The target was a DUF1905 domain-containing protein from Herpetosiphon, possibly a single domain of a longer chain. The site combined strands from both ends of the sequence and its middle with a helical patch and nearby loops.

Target sequence: MIIEITGPIWFWKGPAPWYFVTVPAEESSTIKAIAGLVTYGWGVIPAQVQIGKTRWSTSLIPKDGLYLVPIKKTIRLAEQLNEGDEVTLQLEIGE

Starting antibody Fv: VH: EVQLVESGGGLMRPGGSLKLSCAASGFDFDDYRMSWVRQTPEKRLEWVAYISPDGSSTYYADTEKGRFTISRDNAKNTLYLQLSSLKIEDTAMYYCVRIAYKSSYFEYWGQGTSVTVSS VL: DIKMTQSPSSMYASLGERVTFTCKASQDVYKWLSWFQQRPGKSPKTLIYRASKLMDGVPSRFSGSGSGQDYSLTISSLEYEDMGVYFCLQDLLKPYTFGGGTKLELK

Each chain is numbered sequentially, with H: marking the heavy chain, L: the light chain and no prefix the target. All structures, and all verdicts on whether binding rose, fell or held, were computed rather than measured. Each trial modified the template, meaning the best design so far.

Trial 1 changed S to R at position H:57, in CDR-H2. Against the target, the variant was predicted to perform on par with the template. The serine had only grazed Q48 and R55, whereas arginine lay against Q48 and hydrogen-bonded to it and to the target's S57. These extra contacts brought no clear benefit, and the template stayed.

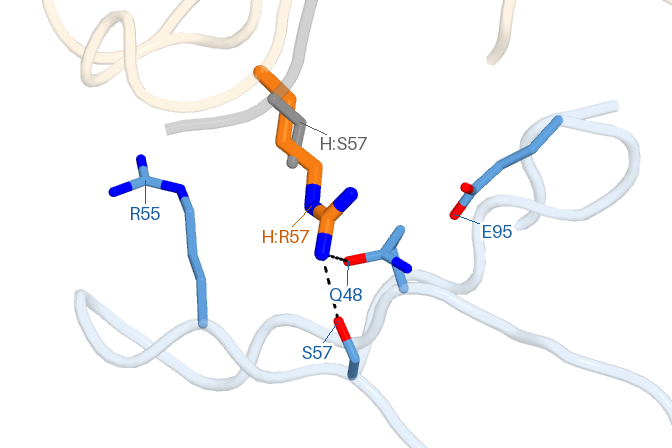
S to R at H:57 near Q48, R55, S57 and E95, with the old side chain gray, the new one orange and target residues blue. Each close-up shows one of several predicted models, with close polar atoms joined by dashes; some don't hold up in repeat predictions, and the text doesn't count them.

Trial 2 paired F to L at H:106 with W to F at L:32. Under these substitutions, predicted binding was better, and both were kept. In CDR-L1, the smaller ring still covered M1 and I3 but gave up I2. Neither residue at H:106, in CDR-H3, touched the target steadily. Phenylalanine seemed sufficient for this hydrophobic patch, though the contacts did not explain the gain.

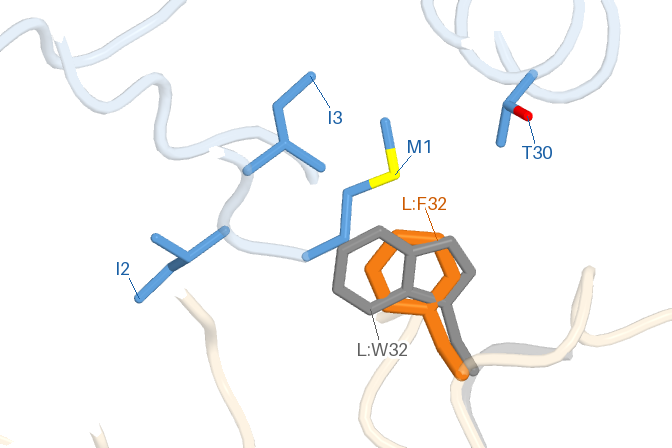
W to F at L:32, with M1, I2, I3 and T30.

Trial 3 combined P to Q at H:53, S to R at H:57 and K to S at H:102. With these made, the binder was expected to grip more tightly, and all three entered the template. In CDR-H2, glutamine turned a marginal contact into a hydrogen bond with Q50 and packing against R55, while arginine formed a salt bridge with E95. In CDR-H3, serine gave up lysine's salt bridge with E4 but nestled against E4 and Q90. The credit could not be divided, although the arginine alone had earlier made little difference.

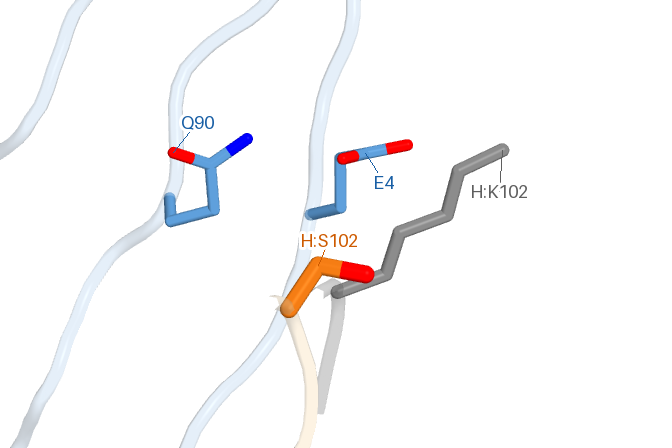
K to S at H:102, with E4 and Q90.

Trial 4 changed S to M at H:104 and K to T at L:94. The resulting binder was predicted to bind far more loosely and was dropped. Methionine kept contact with I2 but lacked the hydroxyl that had bonded to its backbone. Threonine, in CDR-L3, lost the salt bridge with E92. Either loss could have been responsible.

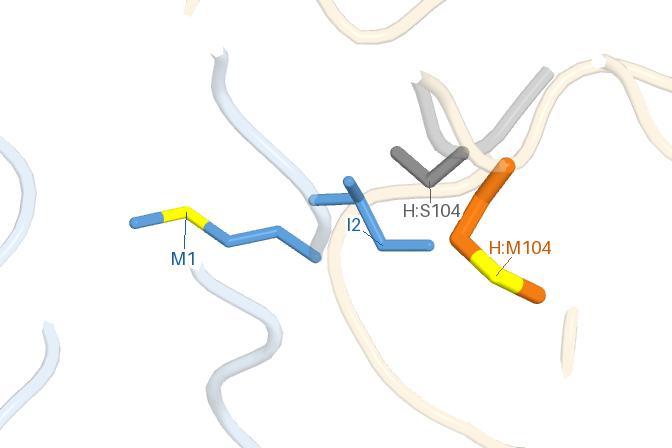
S to M at H:104, with M1 and I2.

Trial 5 introduced R to M at H:33 and Q to Y at L:27. This binder ended up far worse in predicted binding. The CDR-H1 arginine had rested on I2 and formed a salt bridge with E92, whereas neutral methionine scarcely reached either. L:27 had only brushed L37, so the arginine's loss was the likelier cause, though it was not tested alone.

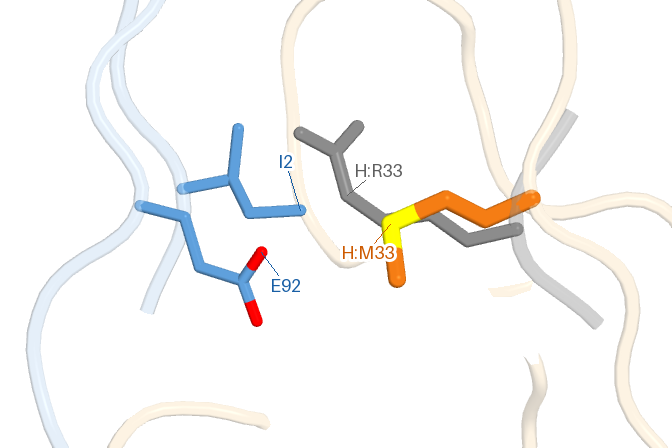
R to M at H:33, with I2 and E92.

Trial 6 tried K to D at L:94. Modelling suggested poorer binding, and the lysine stayed. Aspartate lost the salt bridge with E92 and put a negative charge near the acidic E95. Since threonine had also failed to engage E92, this position appeared to need a long, positive side chain.

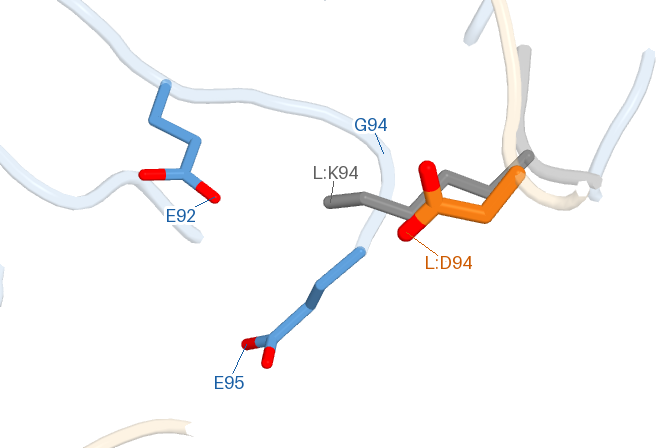
K to D at L:94, with E92, G94 and E95.

Trial 7 changed I to F at H:99, in CDR-H3. The variant was predicted to outperform the template and replaced it. Isoleucine had hardly met I2, and phenylalanine made no lasting target contact. Elsewhere, H:R33 and the backbone of H:Y101 gained hydrogen bonds to Q90, and H:S102 gained one to E4, while H:R57 lost its bridge to E95. The ring may have helped indirectly by repositioning the loop.

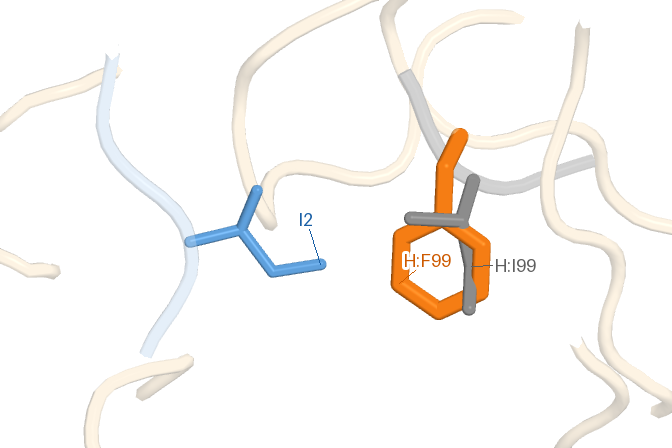
I to F at H:99, with I2.

Trial 8 tested S to Y at H:104. Under this substitution, computed binding was far worse. Serine had held the backbone of I2 through both its hydroxyl and its own backbone, while tyrosine merely leaned on I2. The newly gained bonds to Q90 and E4 also vanished. As with methionine, a large side chain probably kept the loop from lying close to the strand.

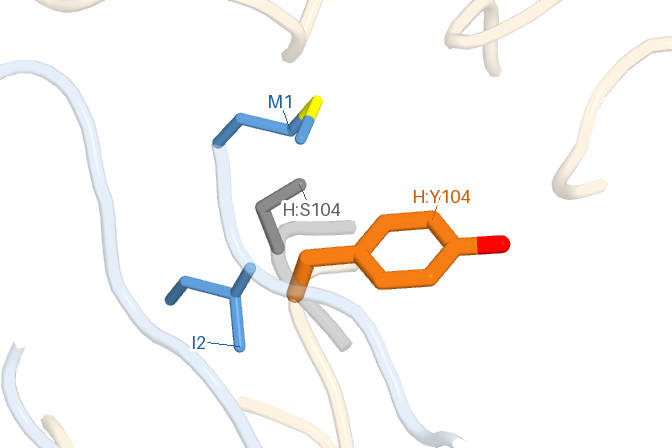
S to Y at H:104, with M1 and I2.

Trial 9 made three substitutions: D to W at H:31, S to V at H:103 and F to V at L:32. The binder was expected to grip far more loosely, and no reliable bound arrangement emerged. In the template, H:D31 had formed salt bridges with K53 and R55, L:F32 had covered M1 and I3, and H:S103 had made little contact. Losing the charge or the ring could have mattered, but the new contacts could not be read.

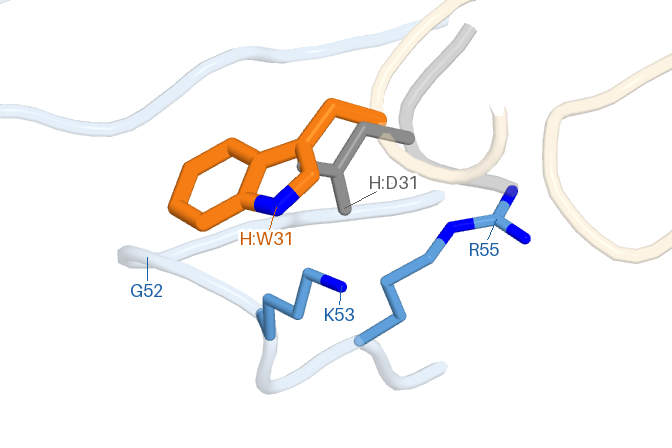
D to W at H:31, with G52, K53 and R55.

Trial 10 changed S to F at H:103. With phenylalanine there, the binder was predicted to bind more loosely. Serine had only skimmed I2, while the ring packed against I3 and E4. The added contact did not explain the decline, though a nonpolar ring may have been a poor neighbor for the E4 carboxylate.

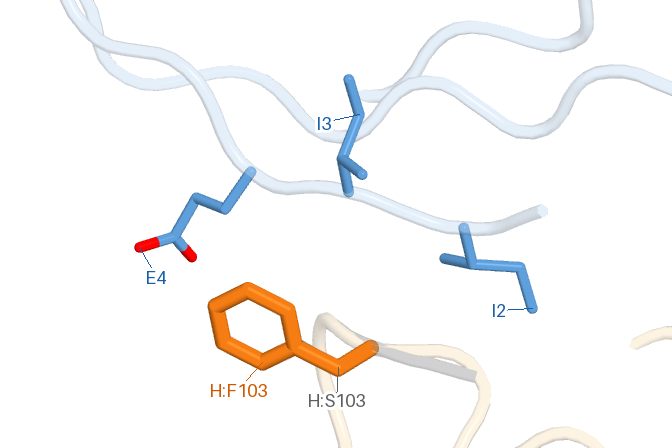
S to F at H:103, with I2, I3 and E4.

Trial 11 swapped Y to H at H:59, in CDR-H2. The binder ended up with about the same predicted binding, so the template stayed. Both rings rested against E95, suggesting that either could provide this contact.

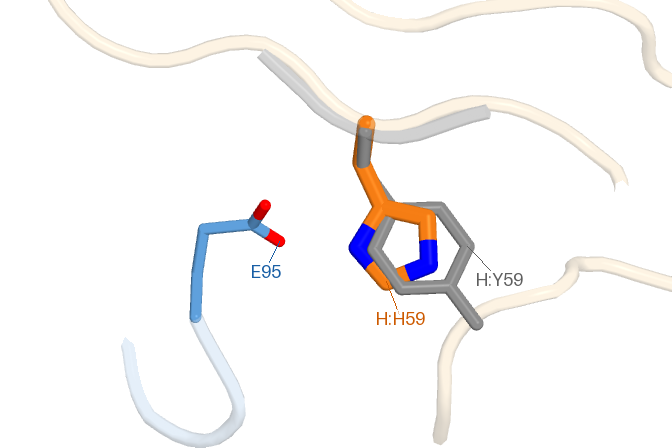
Y to H at H:59, with E95.

Trial 12 combined R to N at H:57, S to K at H:102 and L to F at H:106. The calculation suggested much poorer binding. Asparagine hydrogen-bonded to R55 but lost the salt bridge that arginine by then made with E92. Lysine touched E4 without serine's hydrogen bond or its contact with Q90, and H:106 remained clear of the target. H:S104 also lost a bond to the I2 backbone. No single substitution could be blamed.

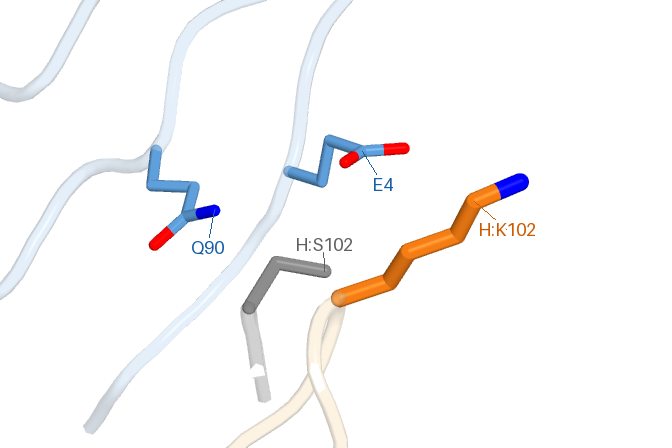
S to K at H:102, with E4 and Q90.

Trial 13 tried S to I at H:102 alone. Against the target, this variant performed far worse in the model. Isoleucine touched E4 but could not hydrogen-bond to it, and it lost Q90. Both bonds from H:S104 to I2 disappeared too, suggesting that a bulkier residue here disturbed the loop's fit along the strand.

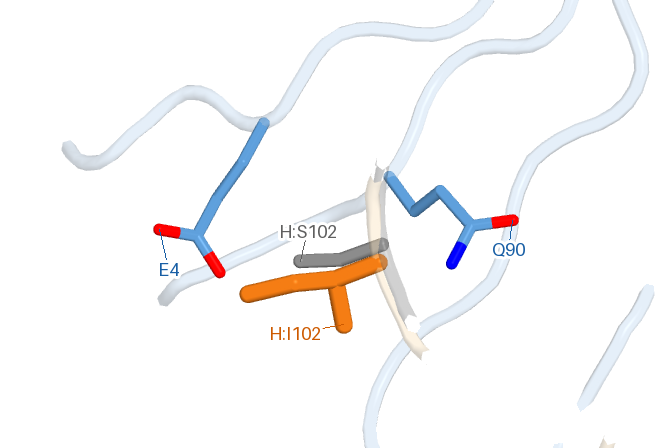
S to I at H:102, with E4 and Q90.

Trial 14 paired S to Y at H:102 with Y to L at L:30. Under the pair, predicted binding was far worse. Leucine preserved the CDR-L1 contacts with T30 and A33. Tyrosine packed against E4 and Q90, but the hydrogen bond to E4 went, as did the backbone pairing of H:S104 with I2. This echoed the isoleucine result, though the leucine might have contributed.

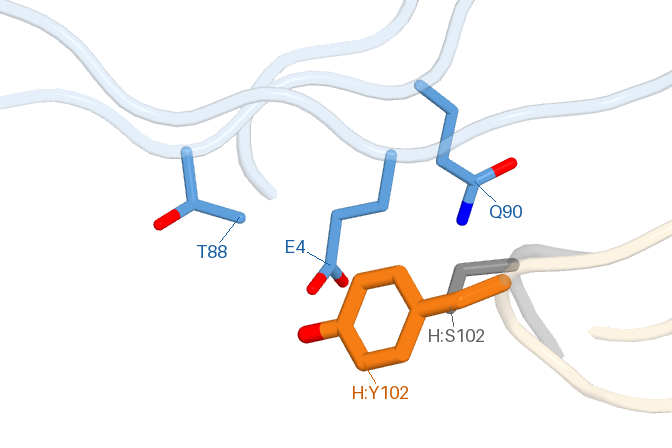
S to Y at H:102, with E4, T88 and Q90.

Trial 15 changed Y to W at H:101, L to I at L:93 and Y to W at L:96. The binder was expected to grip more loosely, so none was kept. H:W101 retained the backbone bond to Q90 and packed against it, but lost tyrosine's hydrogen bond to Q50. In CDR-L3, L:I93 still touched I34, while L:W96 had no stable contact where tyrosine had grazed M1 and I2. H:S104 again lost its backbone pairing with I2. The effects could not be separated.

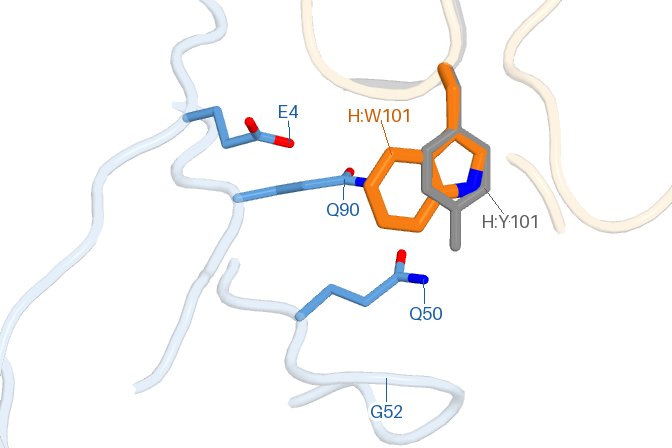
Y to W at H:101, with E4, Q50, G52 and Q90.

The best design was the template from trial 7, predicted to bind far better than the start and with a confidently modelled interface. It carried H:Q53, H:R57, H:F99, H:S102, H:L106 and L:F32.

Final design: VH: EVQLVESGGGLMRPGGSLKLSCAASGFDFDDYRMSWVRQTPEKRLEWVAYISQDGSRTYYADTEKGRFTISRDNAKNTLYLQLSSLKIEDTAMYYCVRFAYSSSYLEYWGQGTSVTVSS VL: DIKMTQSPSSMYASLGERVTFTCKASQDVYKFLSWFQQRPGKSPKTLIYRASKLMDGVPSRFSGSGSGQDYSLTISSLEYEDMGVYFCLQDLLKPYTFGGGTKLELK

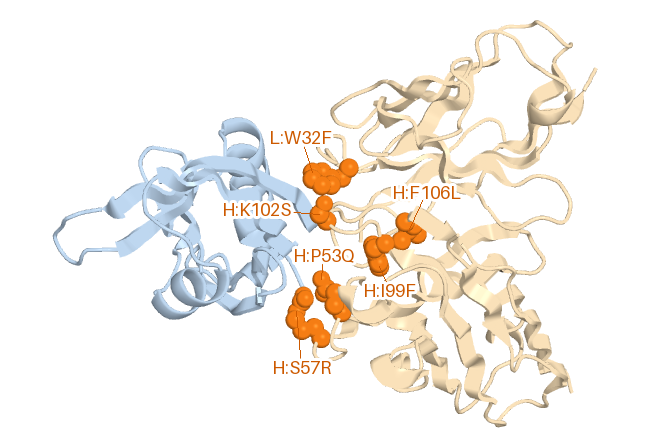
The final complex, with the target pale blue, the binder pale orange and side chains that differ from the start as orange spheres.

For this target, the predictions favored a CDR-H3 lying close to the N-terminal strand, with small, polar serines at H:102 and H:104 bonding to E4 and the I2 backbone. F at H:99 appeared to support that fit. They also favored positive side chains around E92, most clearly K at L:94, joined by R at H:33 and H:57.

The remaining contacts rested on less direct evidence. D at H:31 faced K53 and R55, Q at H:53 and Y at H:101 bonded to Q50, and L:Y30, L:F32, L:L92 and L:L93 covered the largely hydrophobic patch from M1 and I3 to A33 and I34. H:59 accepted either Y or H. The changes to avoid, by these predictions, were adding bulk at H:102 through H:104, removing positive charge near E92, and trading hydrogen bonds for extra packing.